Engineer: The starting design is a nanobody against a DUF4296 domain-containing protein from a Lentimicrobiaceae bacterium, with each chain numbered sequentially.

Target: MEIKRLKILALTVLLFLMSCDNNSKEKTTVPSVVLTEKQMVDIITDVQIIEQAINYRRGKNIKITNLKTKGFDAVFDHYGITDSIFLENLDYYNSNPVLMKSIMDSVNVYFKSMKNTEEMK

Starting nanobody: EVKLVESGGGLVQPGGSLRLSCAASGSTFSKLLIGWYRQTPGKQRDLVADILPGGTTNYGDSVKGRFTISRDNTKNTVYLQMNSLKPEDTAVYYCYGARSDDDDYWGQGTQVTVSS

Modelled complex:
Amino acid sequence: MEIKRLKILALTVLLFLMSCDNNSKEKTTVPSVVLTEKQMVDIITDVQIIEQAINYRRGKNIKITNLKTKGFDAVFDHYGITDSIFLENLDYYNSNPVLMKSIMDSVNVYFKSMKNTEEMK
Amino acid sequence: EVKLVESGGGLVQPGGSLRLSCAASGSTFSKLLIGWYRQTPGKQRDLVADILPGGTTNYGDSVKGRFTISRDNTKNTVYLQMNSLKPEDTAVYYCYGARSDDDDYWGQGTQVTVSS
């Protein structure tokens, strides 16, 4: 439960930072279900939205237990995958820096567009 | 600024139904995590339901199967259909929206009272 969420959080943040790493020779197991780059962008975006919501609400008089325990699984259920399949794909794309950079650039465009729309009001 | 305005609260008998609406002003509606929290006096705000931009929904354990959240991007509105209402659903229901790196957006709250 918390270990799955912590693993997903740590892997996502670590992979985000490591996308600047050019170590592409690392051998990685091909996932049992290979997700497209578009699917990876959508799922990572949703995971990061949940992370931001948890982080902002920490220390406020707001119960965050459901987000912590069920939020990530709800994302995976929506896309018809398991957390294991998602983690396999993170490992796979992390070993391909060009693909991982493309994914993370698209995720960042989403969050930048959200911020720009807010400022334009 | 995103502004959230709730409507649809009120008094209803046990077993009844109620539909809450949350209208969002601003151009970022389609990119927000939006949903509902509820609060009774002396307790933390607790998740009722939320919906992600991609369509993923989350429900609190006590409402799953009875409540349905949906969004209408053409009206910048999120709906909470509440069926089979119970006295323990009595609370102030707050519309909630999340954005990156900043405070969440909260409505003023709408009272739902389930009583005979």
């Amino acid at each position: 439960m918390e270990i799955k969420r912590l693993k997903i959080l740590a892997l996502t943040v670590l992979l985000f930072l490591m996308s600047c790493d050019n170590n592409s020779k690392e051998k990685t197991t091909v996932p049992s279900v290979v997700l497209t780059e578009k699917q990876m962008v959508d799922i990572i975006t949703d995971v990061q939205i949940i992370e931001q919501a948890i982080n902002y609400r920490r220390g406020k008089n707001i119960k965050i237990t459901n987000l912590k325990t069920k939020g990530f699984d709800a994302v995976f259920d929506h896309y018809g995958i398991t957390d294991s399949i998602f983690l396999e794909n993170l490992d796979y794309y992390n070993s391909n820096p060009v693909l991982m950079k493309s994914i993370m650039d698209s995720v960042n465009v989403y969050f930048k567009s959200m911020k720009n729309t807010e400022e334009m009001k | 600024e995103v502004k959230l305005v709730e409507s649809g609260g009120g008094l209803v008998q046990p077993g009844g139904s109620l539909r809450l609406s949350c209208a969002a002003s601003g151009s970022t509606f389609s990119k927000l995590l939006i949903g509902w929290y509820r609060q009774t006096p002396g307790k933390q705000r607790d998740l009722v339901a939320d919906i992600l931009p991609g369509g993923t929904t989350n429900y609190g354990d006590s409402v799953k199967g009875r409540f349905t959240i949906s969004r209408d991007n053409t009206k910048n509105t999120v709906y909470l259909q509440m069926n089979s209402l119970k006295p323990e659903d009595t609370a102030v229901y707050y519309c909630y929206g999340a954005r990156s790196d900043d405070d969440d957006y909260w409505g003023q709250g709408t009272q739902v009272t389930v009583s005979s």

How does it sit?

Analyst: The prediction cannot place it on the target with confidence. All structures and outcomes here are computed rather than measured, and real binding may differ.

Engineer: What happens with Gly55 to Gln and Thr56 to Leu, in the binder's CDR2?

Analyst: That variant ranks worse. Both side chains grow, but the placement stays uncertain, so there are no reliable contacts to explain the drop.

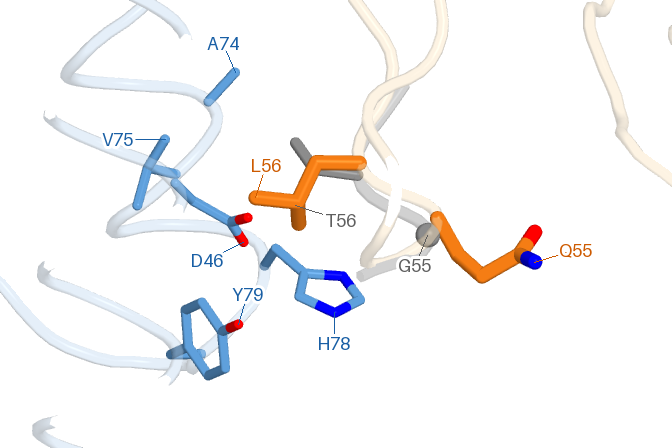
Thr56 to Leu and Gly55 to Gln, with old side chains gray, new ones orange and target residues, including Ala74, Val75 and His78, blue. Here and below, any dashes link polar atoms that lie close in one sampled model; the text counts only contacts that most of the models share.

Engineer: And Lys31 to Tyr in CDR1, with Leu52 to Ala and Gly55 to Ile in CDR2?

Analyst: Predicted binding is reduced. The binder loses a positive charge and redistributes its hydrophobic bulk, still without settling on the target.

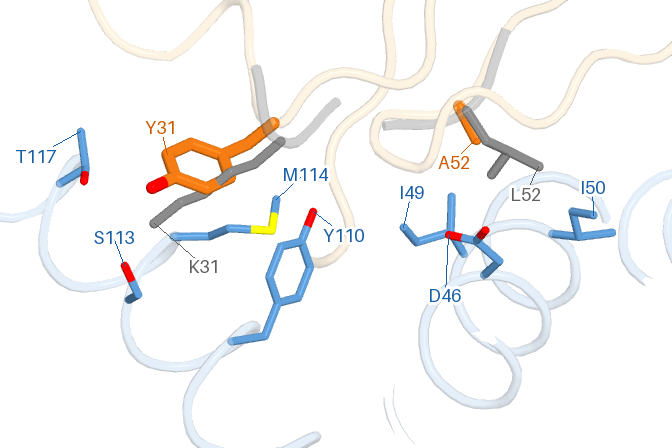
Lys31 to Tyr and Leu52 to Ala, with target residues including Ile49, Ile50, Tyr110 and Met114.

Engineer: How about Ser27 to Ile in CDR1 and Thr56 to Met in CDR2?

Analyst: This also ranks worse. Trading these hydroxyls for greasy side chains yields no trustworthy binding position, and the starting design remains the current lead.

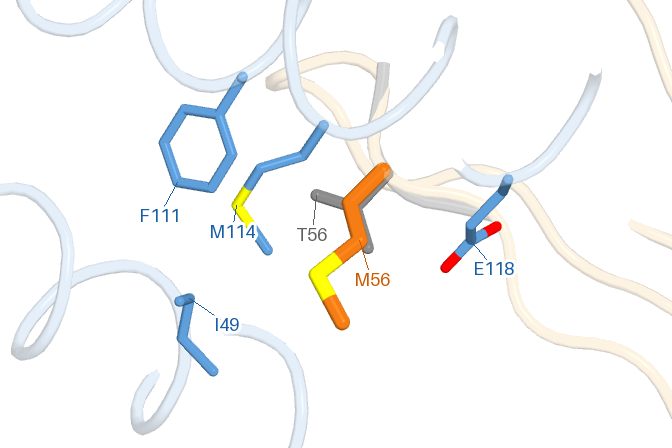
Thr56 to Met, with the old binder laid onto the new pose and target Ile49, Phe111, Met114 and Glu118 drawn.

Engineer: What does Asp101 to Val do in CDR3?

Analyst: Predicted binding is greatly improved, and the binder now has a defined position. Its Val101 rests against target Met114, while its backbone hydrogen-bonds to target Tyr56. A charged aspartate is costly to bury, so valine probably lets the loop settle on this hydrophobic surface. This becomes the current lead.

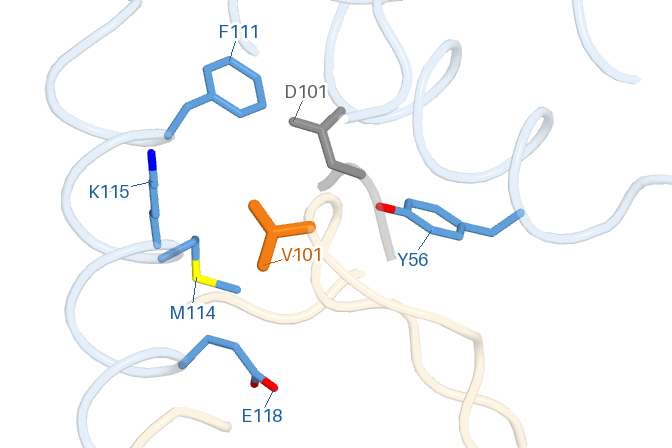
Asp101 to Val, with target residues including Tyr56, Phe111 and Met114.

Engineer: Next come Leu33 to Tyr in CDR1, Leu52 to Tyr in CDR2 and Asp104 to Gly in CDR3.

Analyst: The variant ranks worse. Binder position 33 trades packing on target Ile49 for a hydrogen bond to target Arg57, while Tyr52 keeps the leucine's contacts and adds Ile49. But Gly104 loses the salt bridge to Arg57, and binder Tyr96 loses its hydrogen bond there. Disturbing that arginine's partners may be the cost, though the swaps cannot be separated.

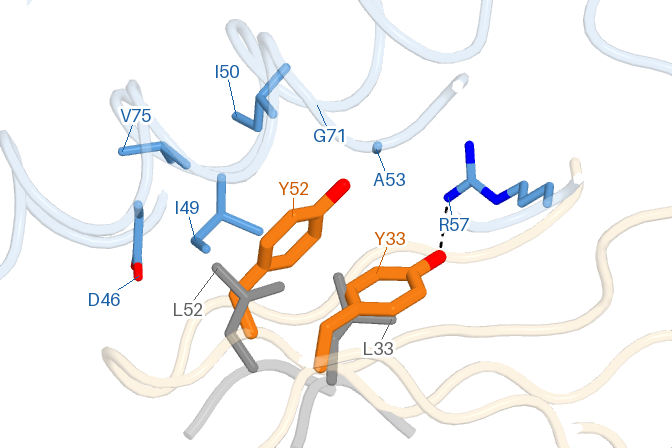
Leu52 to Tyr and Leu33 to Tyr, with target residues including Asp46, Ile49, Ile50 and Arg57.

Engineer: What about Gly26 to Leu and Thr28 to Ile, both in CDR1?

Analyst: Together they rank far better, and both are carried forward. Binder Thr28 lay against target Thr117, and isoleucine also reaches Met114 and Met120, plausibly because it offers the methionines more hydrocarbon. Binder Ser100 gains a hydrogen bond to the backbone of target Ile49. Position 26 makes no lasting contact either way, although an indirect contribution remains possible.

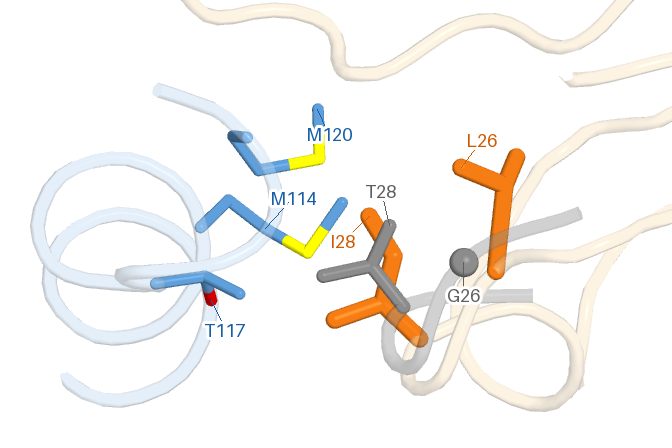
Thr28 to Ile and Gly26 to Leu, with target Met114, Thr117 and Met120.

Engineer: Suppose we take Ile28 to Thr, Val101 to Asp and, in CDR2, Thr56 to Ser?

Analyst: Predicted binding is sharply reduced. Binder Thr28 no longer reaches target Met120, and Asp101 gives up the valine's contacts with target Tyr56, Phe111, Met114 and Lys115. Binder Ser56 finds hydrogen bonds to the backbone of target Ala74 and Val75, but these apparently cannot offset the losses.

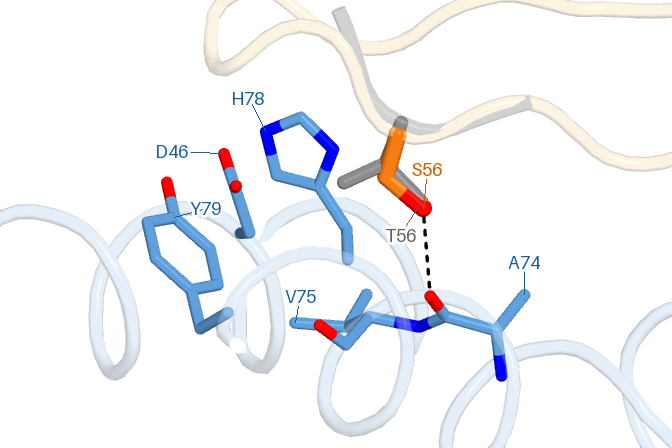
Thr56 to Ser, with target residues including Ala74, Val75 and His78.

Engineer: And Ser27 to Tyr alone, in CDR1?

Analyst: Predicted binding is essentially unchanged. The serine only grazes target Thr117 and Glu119, whereas the tyrosine lies against target Met120. An extra contact here seems to be worth little, and the current lead keeps its serine.

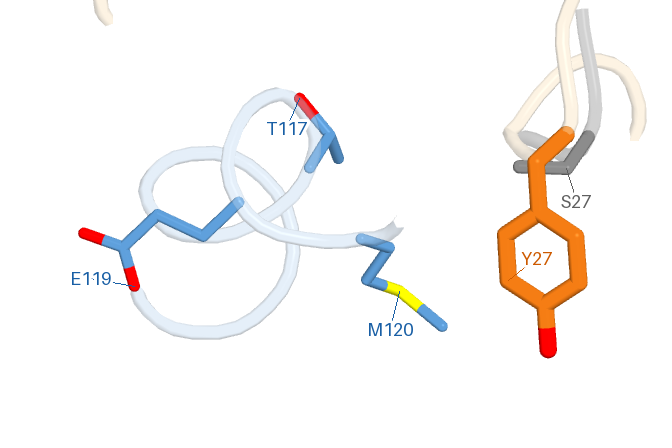
Ser27 to Tyr, with target Thr117, Glu119 and Met120.

Engineer: How do Ile34 to Met in CDR1 and Tyr59 to Thr in CDR2 fare?

Analyst: They rank worse. Binder position 34 has no stable target contact with either residue. Binder Tyr59 hydrogen-bonds through its backbone to target Lys70, which threonine hardly reaches. Binder Gly54 and Ser100 also lose hydrogen bonds, to target His78 and Ile49, suggesting that the loops shift.

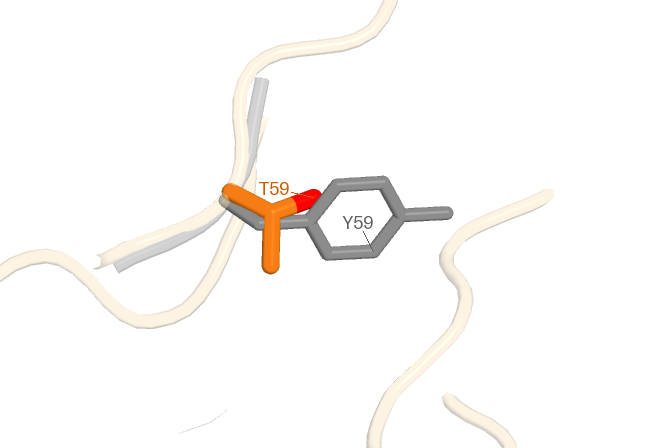
Tyr59 to Thr, with no target residue near enough to be drawn.

Engineer: Consider Leu33 to Met, Thr56 to Ile and Val101 to Ile, one in each CDR.

Analyst: That combination ranks far worse. Binder Met33 still meets target Ile49, and Ile56 adds target Tyr79. However, binder Ile101 sits against target Lys115 and Glu118, losing Phe111, Met114 and the hydrogen bond to Tyr56. Even a slightly larger side chain may fit poorly there, though the other swaps could share the blame.

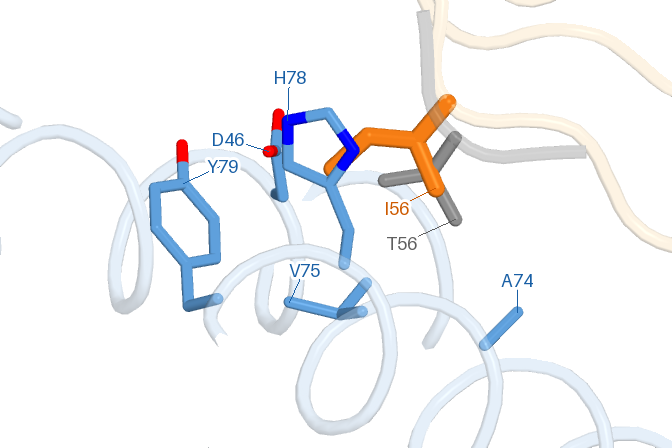
Thr56 to Ile, with target residues including Val75, His78 and Tyr79.

Engineer: What of Ser27 to Asn and Ile28 to Val, with Ser100 to Gly in CDR3?

Analyst: Predicted binding is reduced. Binder Asn27 gains a hydrogen bond to the backbone of target Glu118, but the shorter Val28 falls short of target Met120. Binder Gly100 loses the serine's packing and hydrogen bond at target Ile49, and its flexibility may also loosen the loop.

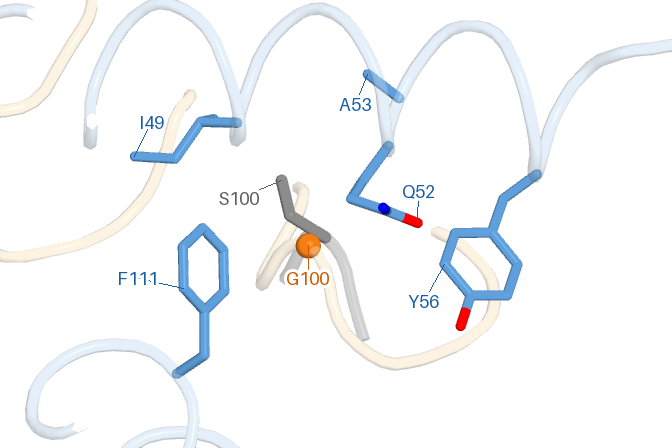
Ser100 to Gly, with target residues including Ile49, Gln52 and Tyr56.

Engineer: Now Ile34 to Met, with Tyr96 to Met and Asp102 to Ser in CDR3?

Analyst: This variant ranks better and becomes the current lead. Binder Met96 keeps the tyrosine's packing on target Arg57 without its hydrogen bond, and binder Asp104 now packs there too. Position 102 only brushes target Tyr56 before and after, and Met34 makes no persistent contact. The contacts do not clearly explain the gain or single out a swap.

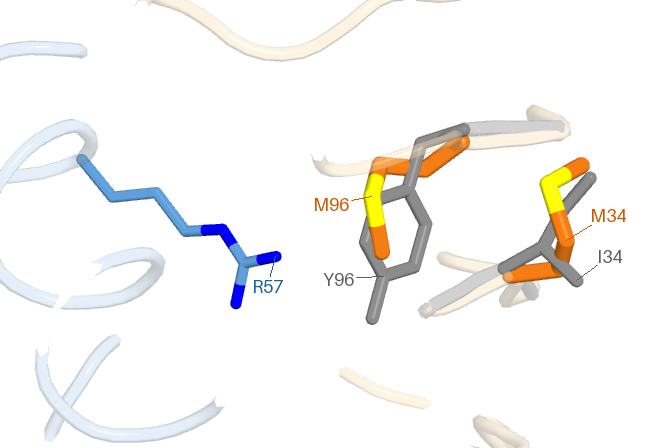
Tyr96 to Met and Ile34 to Met, with target Arg57.

Engineer: What follows from Gly55 to Tyr in CDR2 and Ser100 to Leu in CDR3?

Analyst: Predicted binding is much reduced. Binder position 55 scarcely meets target His78 either way. Binder Leu100 reaches target Phe111, Met114 and Glu118, but loses the serine's hydrogen bond to Ile49, while binder Val101 comes off Met114 and Lys115. The bulky leucine may be displacing its neighbour.

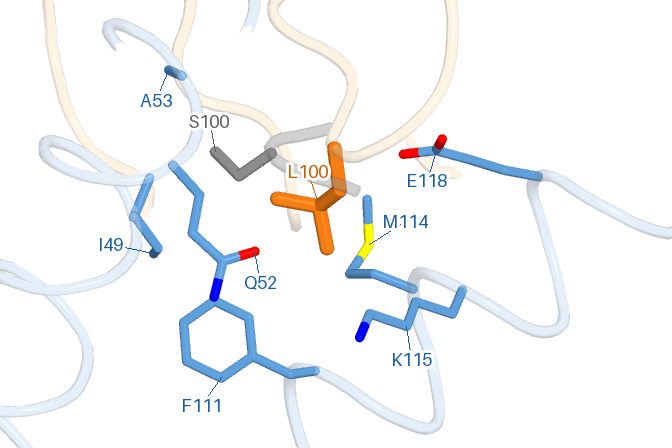
Ser100 to Leu, with target residues including Ile49, Gln52, Phe111 and Met114.

Engineer: And Asp104 to Gly by itself?

Analyst: It ranks far worse. The binder loses that aspartate's salt bridge and packing with target Arg57, and its Ser100 comes away from target Ile49 and Gln52. Gly104 makes a backbone hydrogen bond to target Tyr56, and binder Asp50 pairs with Arg57 instead, but that is not enough. Asp104 probably holds CDR3 in place as well as matching the charge.

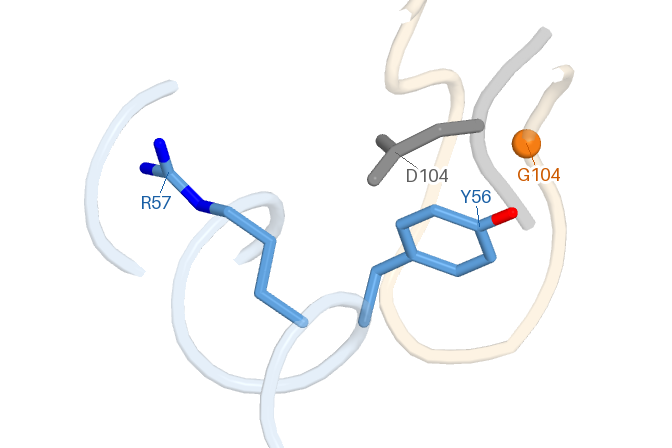
Asp104 to Gly, with target Tyr56 and Arg57.

Engineer: How about Leu32 to Ile in CDR1 and Leu52 to Ile in CDR2?

Analyst: The result ranks far worse. Binder position 32 still skims target Met114, and 52 still touches target Asp46, Ile49 and Ile50. The losses lie elsewhere, as binder Leu33 leaves Ile49 and Arg99 leaves Met114. Isoleucine branches closer to the backbone, which may reshape the loops.

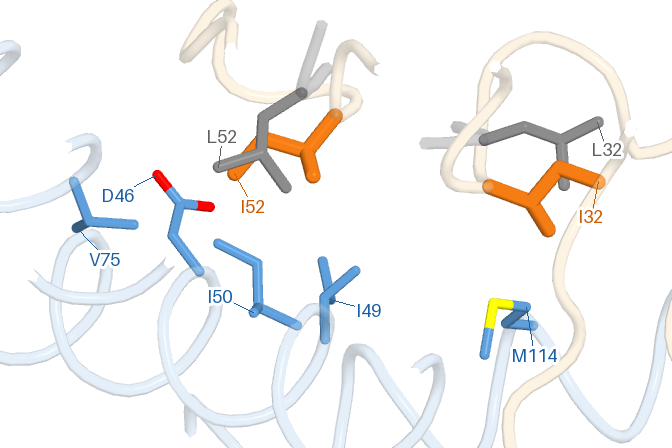
Leu52 to Ile and Leu32 to Ile, with target residues including Ile49, Ile50 and Met114.

Engineer: What about Met96 to Tyr, Val101 to Asp and Ser102 to Asp, all in CDR3?

Analyst: Predicted binding is greatly reduced. Binder Tyr96 regains its hydrogen bond to target Arg57, and Asp102 makes no lasting contact. Binder Asp101 loses the hydrogen bond to target Tyr56 and the packing on Met114, while framework contacts with target Asn61, Ile62 and Leu67 disappear. Given the earlier single swap, the charge at 101 is the likeliest cause.

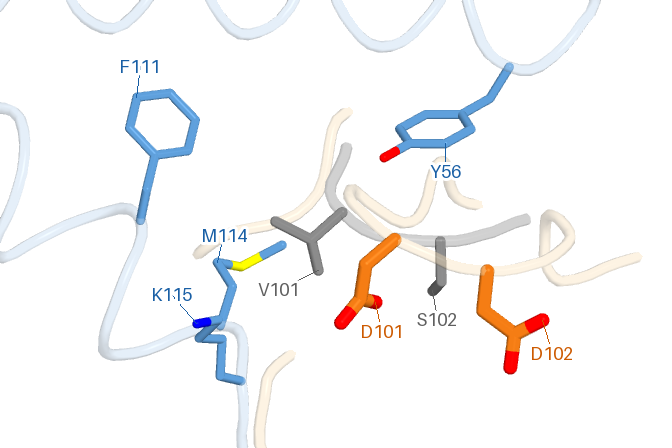
Val101 to Asp and Ser102 to Asp, with target Tyr56, Phe111, Met114 and Lys115.

Engineer: Which design comes out best overall?

Analyst: The one carrying Gly26 to Leu, Thr28 to Ile, Ile34 to Met, Tyr96 to Met, Asp101 to Val and Asp102 to Ser. It ranks far better than the start, with a confidently predicted interface.

Final nanobody: EVKLVESGGGLVQPGGSLRLSCAASLSIFSKLLMGWYRQTPGKQRDLVADILPGGTTNYGDSVKGRFTISRDNTKNTVYLQMNSLKPEDTAVYYCMGARSVSDDYWGQGTQVTVSS

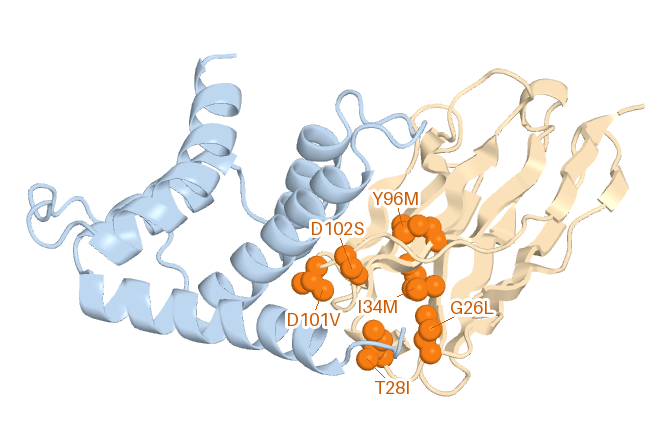
The whole final complex, with the target pale blue, the binder pale orange and side chains that differ from the start as orange spheres.

Engineer: So what does this target want from a binder?

Analyst: The predictions favor a compact hydrophobic valine at binder position 101, against target Met114 and Lys115, and an aspartate at 104, paired with target Arg57. Single swaps support both. Grouped swaps suggest a small hydrogen-bonding serine at 100, isoleucine at 28 near target Thr117, and leucines at 33 and 52 against target Ile49.

Binder Thr56 covers target Ala74, Val75 and His78. The framework contributes too, with binder Tyr37, Gln44, Arg45 and Trp106 around target Ile62, and binder Asp61 pairing with target Lys70.

The predictions argue against aspartate at binder position 101 and glycine at 104, and less directly against extra bulk at 100 or 101. They also discourage chasing new contacts that unseat existing ones, since even leucine-to-isoleucine swaps can disrupt this modelled interface.